# Mutating a minibinder against a DUF4442 domain-containing protein

The target is a DUF4442 domain-containing protein from Bacteroidota.

Target sequence: MSKELRQANWQLLLFGLFKIPLIGFCRPKIIELTEDKIVVRIRLRRRTKNHLNSLYFGAFAIGADLSGGFHAFWLGKKEKRNISLAFKSLQADFLKRAEDDVYFVSEAGKSIREMFDKSVETGERQTENIPISAFTGYPNNSEKVADFLIGLSIKDKGRT

Starting binder: NRKFRIRIVITLGSDGDLVVRARVYDDDGNELLDVVFRMRADDDDDDEAIRRFRALQARVRDRVREHADDDDEVELEIELILE

Structure prediction before any mutation:
């Protein structure tokens, strides 16, 4: 695990312990993190299962929301920006039952950085739908189990 | 009413290790607790780290309860340092 990934996972752990305990309860882990892409894993465990031995729909929402939101937070910190983040909407299409650990993949880093720049240029909040796909067996035997559109709302209040 | 202070400093080292130091002070500034632990990131899960944080929380809570009444105030400060 790279140094950046270790630091990001510590920040995520602390966020789940001290800020949003429901996120912490799902035990999310960042598996991949670059300027362009994030992959978040939620393990299928008793704490995240539904009554059909599959990932609970609420855990799906947390994984999707976290993937877009944490990526934006991390990019903002990396670029020393003062970012206000909010979520306007969540749309989900559940394609298959997730009977194994679920990996949430977002490749929206470029779009997020463009939102930062546009927010500074206009002085206004920017809102975009961020696509996130969820898979079991990632990356070697990936099967898509869900698609999400997360309405991510960003205001860049300037550099820190 | 007395005011107890809990100060937790979490340092994310440049090597990716986590160092946590928790201190507890009474209203007079006497140090009631000073503990430190270090963790390396686990590639698979956070279970050990969470167990260590929960143990720390319990130890801090118990030390405060040994000295504080129900009417006393407890102030918590958490500082994150990136190295």
């Amino acid at each position: 695990m790279s140094k950046e990934l270790r630091q990001a996972n510590w920040q995520l752990l602390l966020f789940g312990l001290f800020k949003i305990p429901l996120i912490g309860f799902c035990r999310p882990k960042i598996i991949e993190l670059t300027e362009d892409k994030i992959v978040v894993r939620i393990r299928l465990r008793r704490r995240t299962k539904n009554h059909l031995n599959s990932l609970y729909f609420g855990a799906f929402a947390i994984g999707a929301d976290l993937s877009g939101g944490f990526h934006a937070f991390w990019l903002g910190k990396k670029e020393k920006r003062n970012i206000s983040l909010a979520f306007k909407s969540l749309q989900a299409d559940f394609l298959k039952r997730a009977e194994d650990d679920v990996y949430f993949v977002s490749e929206a880093g470029k779009s997020i950085r463009e939102m930062f720049d546009k927010s500074v240029e206009t002085g206004e909040r920017q809102t975009e739908n961020i696509p996130i796909s969820a898979f079991t067996g990632y990356p070697n035997n990936s099967e898509k189990v869900a698609d999400f559109l997360i309405g991510l709302s960003i205001k860049d209040k300037g550099r820190t | 009413n007395r005011k107890f202070r809990i100060r937790i400093v979490i340092t994310l080292g440049s090597d990716g290790d986590l160092v946590v130091r928790a201190r507890v002070y009474d209203d007079d500034g006497n140090e009631l607790l000073d503990v430190v632990f270090r963790m390396r990131a686990d590639d698979d899960d956070d279970d050990e780290a969470i167990r260590r944080f929960r143990a720390l929380q319990a130890r801090v809570r118990d030390r405060v309860r040994e000295h504080a009444d129900d009417d006393d105030e407890v102030e918590l400060e958490i500082e994150l340092i990136l190295e």

All structures and binding effects here are model predictions, and experiments might show something different.

## Leu82Gln

Predicted affinity rises with Leu82Gln. On the binder's fourth strand, leucine only grazes target Gln11, whereas glutamine hydrogen-bonds to target Gln11 and Lys77. Binder Ile10 also gains contact with target Phe18. An amide probably suits these polar neighbours better than a hydrocarbon does. This mutant becomes the parent, the best design so far, on which further mutations are made and judged.

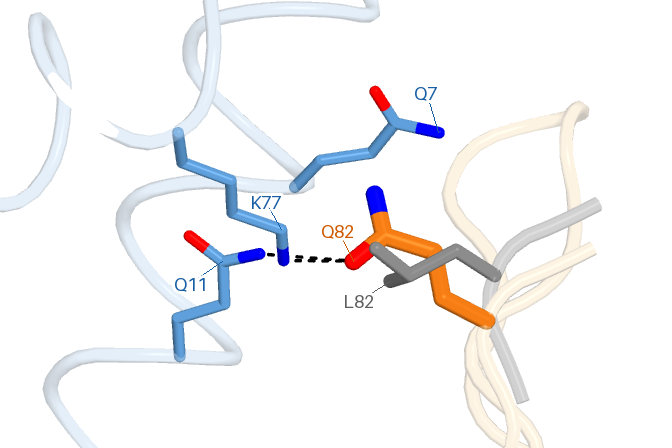
Leu82Gln with target Gln7, Gln11 and Lys77; in close-ups the old side chain is gray, the new one orange and target residues blue. These views use one predicted model apiece and draw its polar contacts as dashes; some don't hold up in repeat predictions, and the text doesn't count them.

## Ile10Val/Gly13Ala/Arg40Pro/Asp47Glu

The modelled interface deteriorates sharply with Ile10Val/Gly13Ala/Arg40Pro/Asp47Glu. In the binder's first strand, the shorter Val10 keeps target Leu14 but loses Phe18, and Ala13 makes no lasting contact. Pro40 remains peripheral, while Glu47 forms a salt bridge with target Arg27.

The binder also shifts, and although it picks up contacts elsewhere, its residues 12, 16 and 41 all lose their hold on target Trp10. That loss may outweigh the gains, but it cannot be assigned to one mutation. The parent stays.

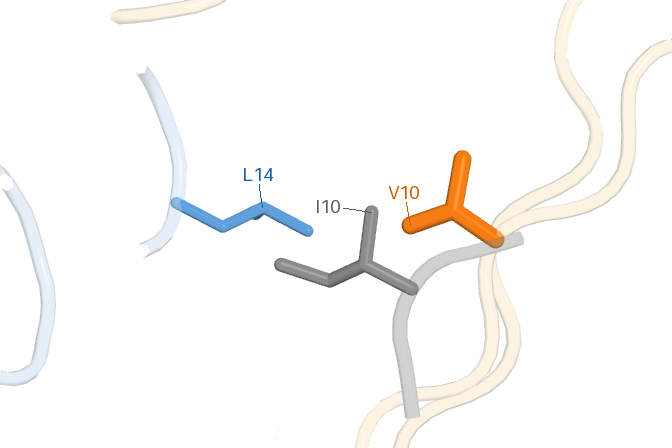
Ile10Val with target Leu14, the old binder laid onto the new pose.

## Phe53Met

Phe53Met is expected to hurt. From the binder's helix, Phe53 lies against a hydrophobic patch of target Leu14, Leu17 and Phe18. Methionine retains the last two but loses Leu14, suggesting that a slim, flexible chain covers the patch less well than a broad ring. Phenylalanine is kept.

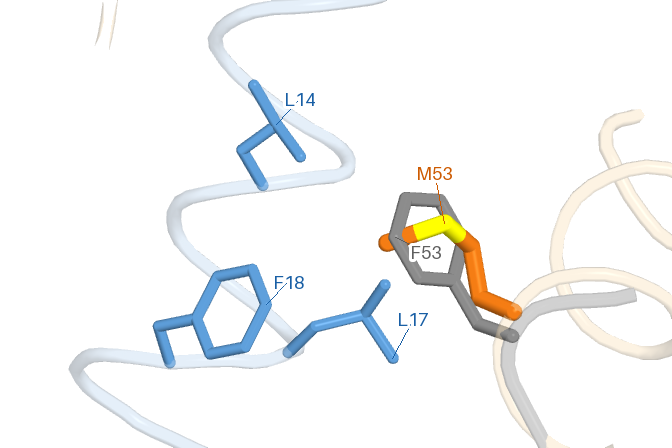
Phe53Met with target Leu14, Leu17 and Phe18.

## Leu12Phe/Ala41Leu/Phe53Trp/Leu80Ile

Together, Leu12Phe/Ala41Leu/Phe53Trp/Leu80Ile are predicted to be very damaging. Binder Phe12 keeps target Gln7 and Trp10 but loses Gln11, and Ile80 only brushes target Leu14, which leucine rested against. Trp53 reaches the same patch as phenylalanine. In the binder loop, Leu41 contacts target Asn9 and Trp10 and makes a backbone hydrogen bond with Arg6, which also gains binder Arg40 and Asp43 as partners.

These contacts do not explain so large a drop. Three side chains grow at once, so crowding is possible. None of the mutations is kept.

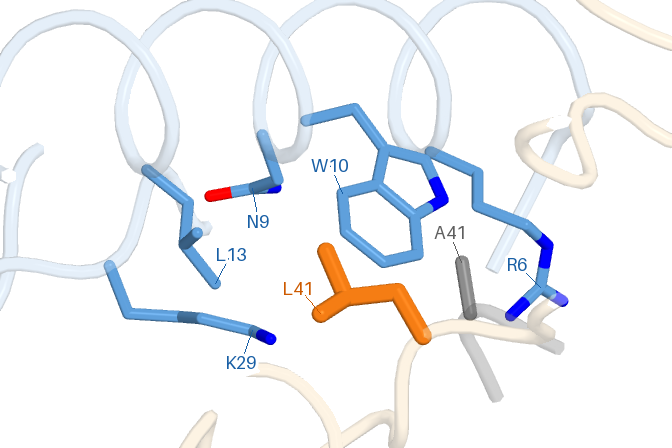
Ala41Leu with target Arg6, Asn9, Trp10, Leu13 and Lys29.

## Ala49Val

Predicted affinity falls steeply with Ala49Val. Alanine in the binder's helix sits against target Trp10, and valine touches target Leu13 as well. Binder Asp47 gains a salt bridge with target Arg27, while binder Asp44 loses its backbone hydrogen bond with target Arg41.

Extra contact need not mean a better fit. The space beside the tryptophan may hold little more than a methyl group, and valine's branched side chain is also less suited to a helix. Alanine stays.

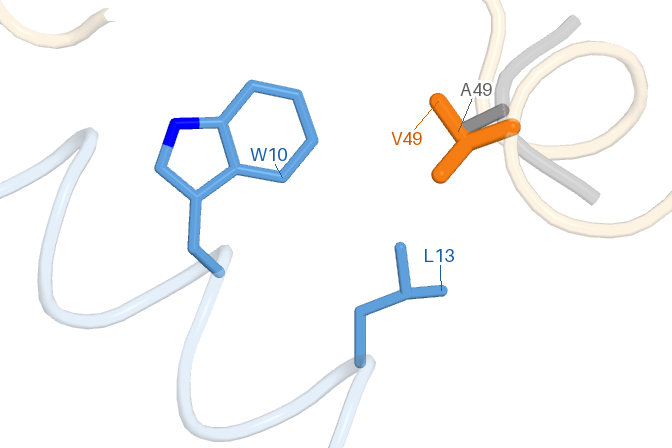
Ala49Val with target Trp10 and Leu13.

## Arg40Ile

Arg40Ile is predicted to be harmful. Either side chain at this binder loop position only skims target Trp10, so direct contact offers no explanation. As with Ala49Val, the bond between binder Asp44 and target Arg41 disappears and binder Asp47 pairs with target Arg27. The effect may be indirect, through the shape of the loop. The parent keeps its arginine.

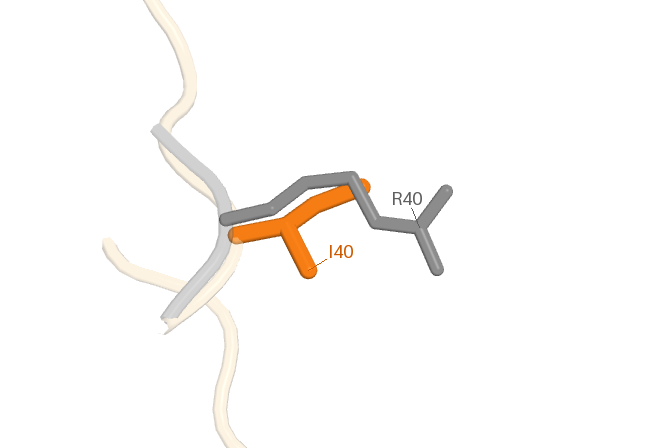
Arg40Ile, with no target residue close enough to be drawn.

## Leu12Ser/Asp44Tyr/Asp46Ile/Glu83Tyr

Leu12Ser/Asp44Tyr/Asp46Ile/Glu83Tyr is expected to hurt badly. The mutant cannot be placed reliably on the target, so only the old contacts offer clues. Binder Leu12 lies against target Gln7, Trp10 and Gln11, Asp44 bonds with target Arg41, and Asp46 touches target Leu13 and pairs with Lys29. The terminal Glu83 hardly participates.

Removing a hydrophobic contact along with two acids near a basic surface could plausibly cause the drop, though their shares are unknown. The mutant is discarded.

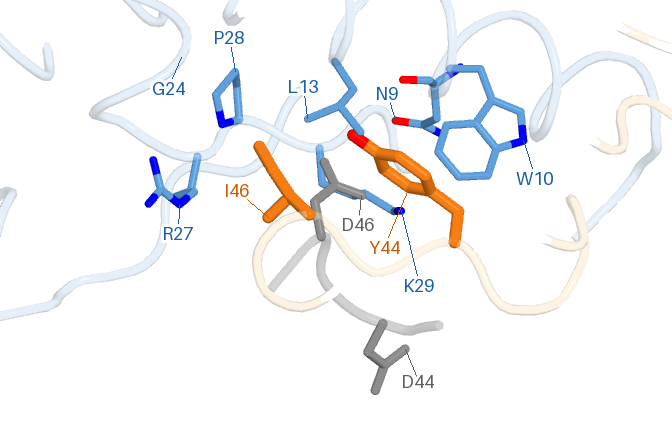
Asp44Tyr/Asp46Ile with target Asn9, Trp10, Leu13, Gly24, Arg27, Pro28 and Lys29, the mutant laid onto the parent's pose.

## Arg54Met

Arg54Met is predicted to be harmless, with no clear benefit. Arg54 in the binder's helix lies near target Arg27, and methionine removes that pairing of like charges without forming a stable contact of its own. The repulsion may be weak, perhaps because long side chains can turn apart. The parent is unchanged.

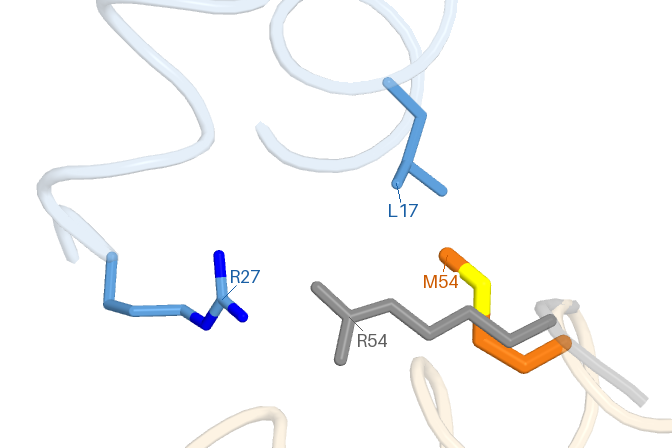
Arg54Met with target Leu17 and Arg27.

## Leu12Val/Gly13Ser/Ser14Ala/Asp44Glu

The modelled interface improves with Leu12Val/Gly13Ser/Ser14Ala/Asp44Glu. Binder Val12 gives up target Gln11 but retains Gln7 and Trp10. Ser13 adds a backbone hydrogen bond with target Gln7, while Ala14 stays at the fringe. In the acidic loop, Glu44 trades the bond with target Arg41 for a backbone hydrogen bond with Lys29 and a salt bridge with Arg43.

Elsewhere, binder Asp43 takes over the bond with target Arg41, Arg40 meets target Arg6, Asp47 pairs with target Arg27, and Ile78 slips away from target Phe18. Glutamate's longer reach may contribute, but no mutation is tested alone. All four pass into the new parent.

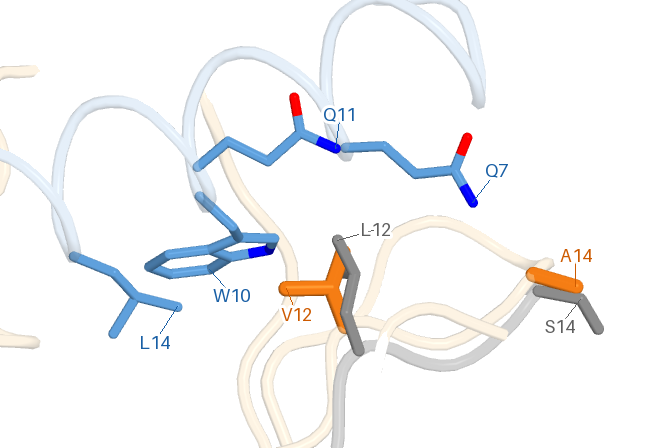
Leu12Val/Ser14Ala with target Gln7, Trp10, Gln11 and Leu14.

## Asp17Ser/Leu18Val/Glu44Asp/Ile50Lys

A large fall in predicted affinity follows Asp17Ser/Leu18Val/Glu44Asp/Ile50Lys, and the binding arrangement becomes uncertain. In the parent, Asp17 is marginal, but its strand neighbour Leu18 contacts target Trp10 and Leu14. Binder Glu44 pairs with target Arg43, and Ile50 rests against target Leu13 and Arg27.

Shortening residues 18 and 44 could weaken their contacts, while Lys50 would put a positive charge beside a leucine and an arginine. Aspartate at 44 served in earlier parents, so it is unlikely to be the whole cause. The parent stands.

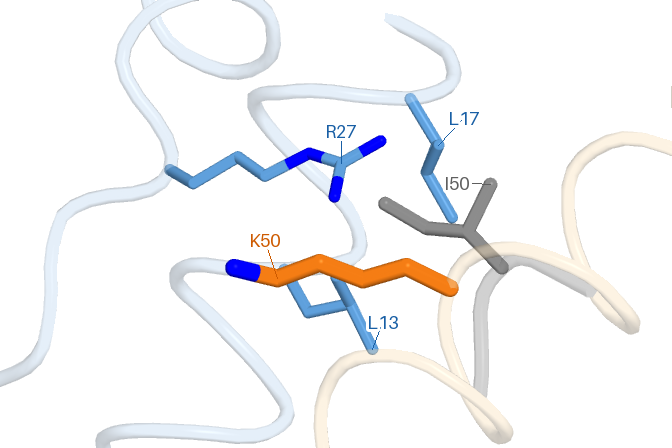
Ile50Lys with target Leu13, Leu17 and Arg27.

## Arg7Asp/Asp17Ser/Arg40Pro/Asp43Pro

Arg7Asp/Asp17Ser/Arg40Pro/Asp43Pro is predicted to be severely harmful. No dependable complex emerges. In the parent, strand residues Arg7 and Asp17 have little or no contact with the target, whereas Arg40 lies against target Arg6 and Asp43 makes a backbone hydrogen bond with target Arg41.

Proline restricts the backbone and lacks an amide hydrogen, so two of them could distort this binder loop, though the other mutations may also matter. None is carried forward.

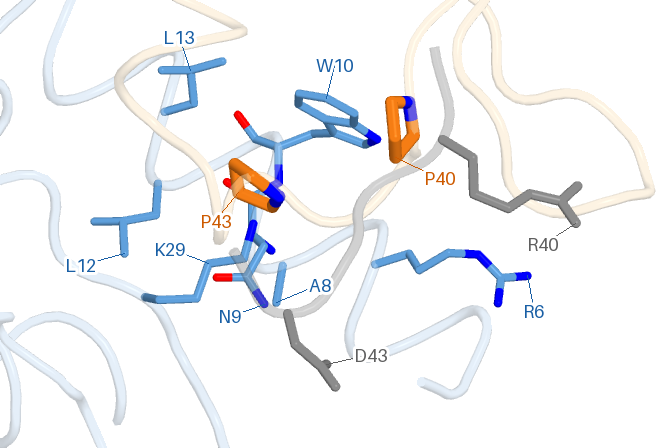
Arg40Pro/Asp43Pro with target Arg6, Ala8, Asn9, Trp10, Leu12, Leu13 and Lys29, the mutant laid onto the parent's pose.

## Ile78Val

Ile78Val is predicted to be tolerated, leaving things about level. In this parent, Ile78 on the fourth strand only just reaches target Phe18, and valine falls out of range. So light a contact apparently contributes little. Isoleucine is retained.

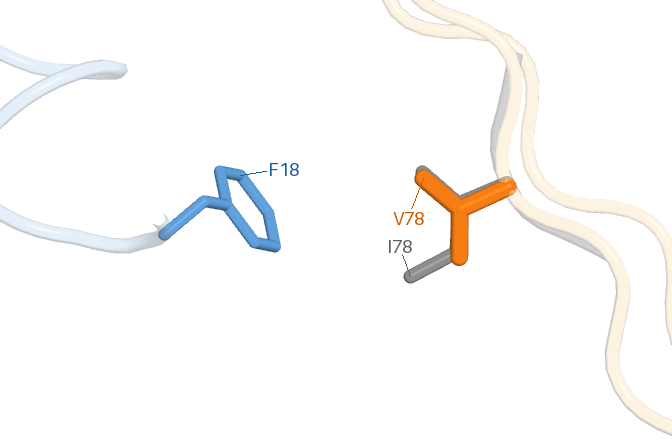
Ile78Val with target Phe18.

## Asp43Ala

Asp43Ala is predicted to be advantageous. Alanine in the binder loop settles against target Met1 and gives up the bond with target Arg41. Binder Glu44 now makes backbone hydrogen bonds with target Arg41 and Arg43 in place of Lys29. Binder Ile78 regains target Phe18, and Asp47 loses its salt bridge with target Arg27.

A methyl group probably suits methionine better than a carboxylate does, and thinning a run of acids may let the loop sit more comfortably. This mutant becomes the parent.

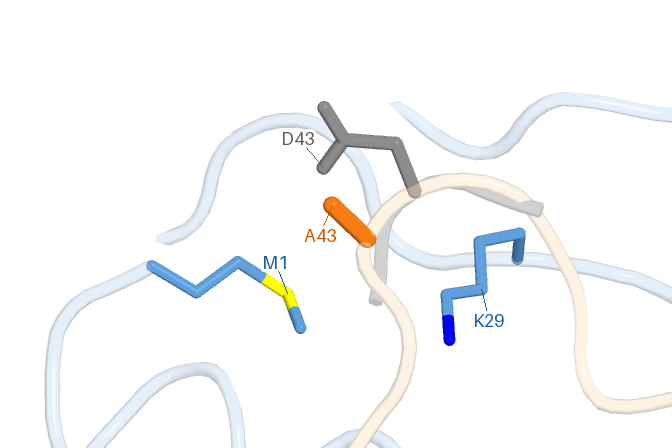
Asp43Ala with target Met1 and Lys29.

## Ala41Gly

Predicted affinity holds about steady with Ala41Gly. Binder Ala41 nestles against target Arg6 and Trp10, which glycine only grazes. The loop's contacts rearrange: binder Arg40 and Ala43 gain backbone hydrogen bonds with target Arg6 and Lys29, respectively. Meanwhile binder Asp42 and Glu44 each lose one, and Ala43 leaves target Met1. Gains and losses seem to cancel, and alanine stays.

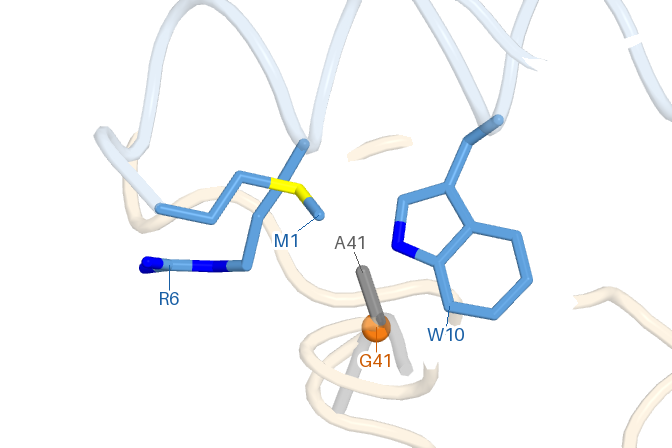
Ala41Gly with target Met1, Arg6 and Trp10.

## Ala43Ser/Ile50Lys/Leu80Tyr/Gln82Tyr

With Ala43Ser/Ile50Lys/Leu80Tyr/Gln82Tyr, the modelled interface deteriorates greatly. The binder's position is unresolved. The mutations replace the side chains that meet target Met1 (binder Ala43), Leu13 and Arg27 (binder Ile50), and Gln11 (binder Gln82). They also put a bulky ring at position 80, where leucine lightly touches target Leu14 and Phe18.

Both mutants containing Ile50Lys fare very poorly, which makes it a suspect, although it is never tested alone. The parent is kept.

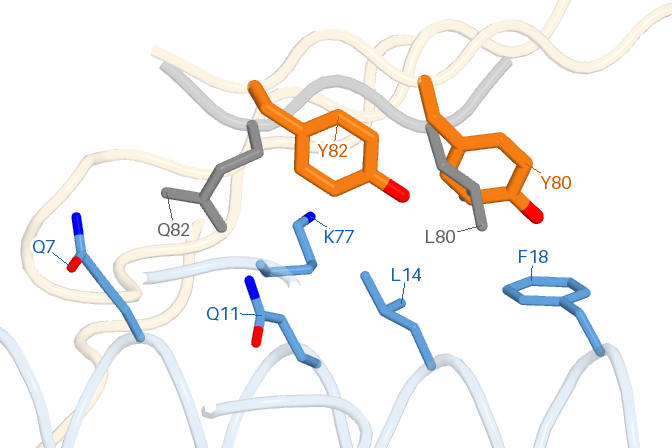
Leu80Tyr/Gln82Tyr with target Gln7, Gln11, Leu14, Phe18 and Lys77, the mutant laid onto the parent's pose.

## The final design

The best design carries Leu12Val/Gly13Ser/Ser14Ala/Asp43Ala/Asp44Glu/Leu82Gln. It is predicted to be far better than the start, and its interface is modelled with confidence.

Final binder: NRKFRIRIVITVSADGDLVVRARVYDDDGNELLDVVFRMRADAEDDDEAIRRFRALQARVRDRVREHADDDDEVELEIELIQE

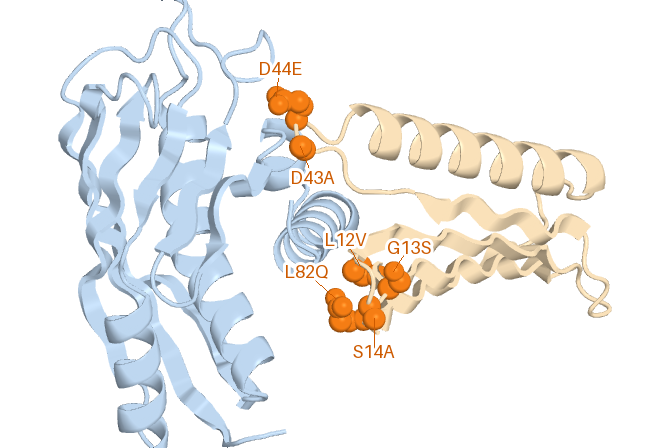
The final complex, with the target pale blue, the binder pale orange and side chains that differ from the start as orange spheres.

## What this target wants from a binder

The predictions favor a close hydrophobic fit around the target's Trp10 helix. Binder Val12, Leu18, Met39, Ala41 and Ala49 surround the tryptophan, and Gly16 adds a backbone hydrogen bond. Position 49 does best small, and position 41 tolerates alanine or glycine. Along the same target helix, binder Ile10, Ile50 and Phe53 cover Leu13, Leu14, Leu17 and Phe18, with phenylalanine preferred over methionine at 53.

At the edges, they favor binder Gln82 beside target Gln11, Ala43 beside target Met1, and backbone hydrogen bonds from residues 13 to 15 to target Gln7 and Arg6. The binder's acidic Glu44 and Asp46 complement target Arg43 and Lys29. Positions 54 and 78 appear more forgiving.

The predictions argue against valine at binder position 49 and isoleucine at 40. Combined mutants suggest, less firmly, avoiding lysine at 50, prolines in the acidic loop and several bulky replacements at once. A salt bridge from position 47 to target Arg27 appears in both better and worse mutants, so it is a poor guide on its own.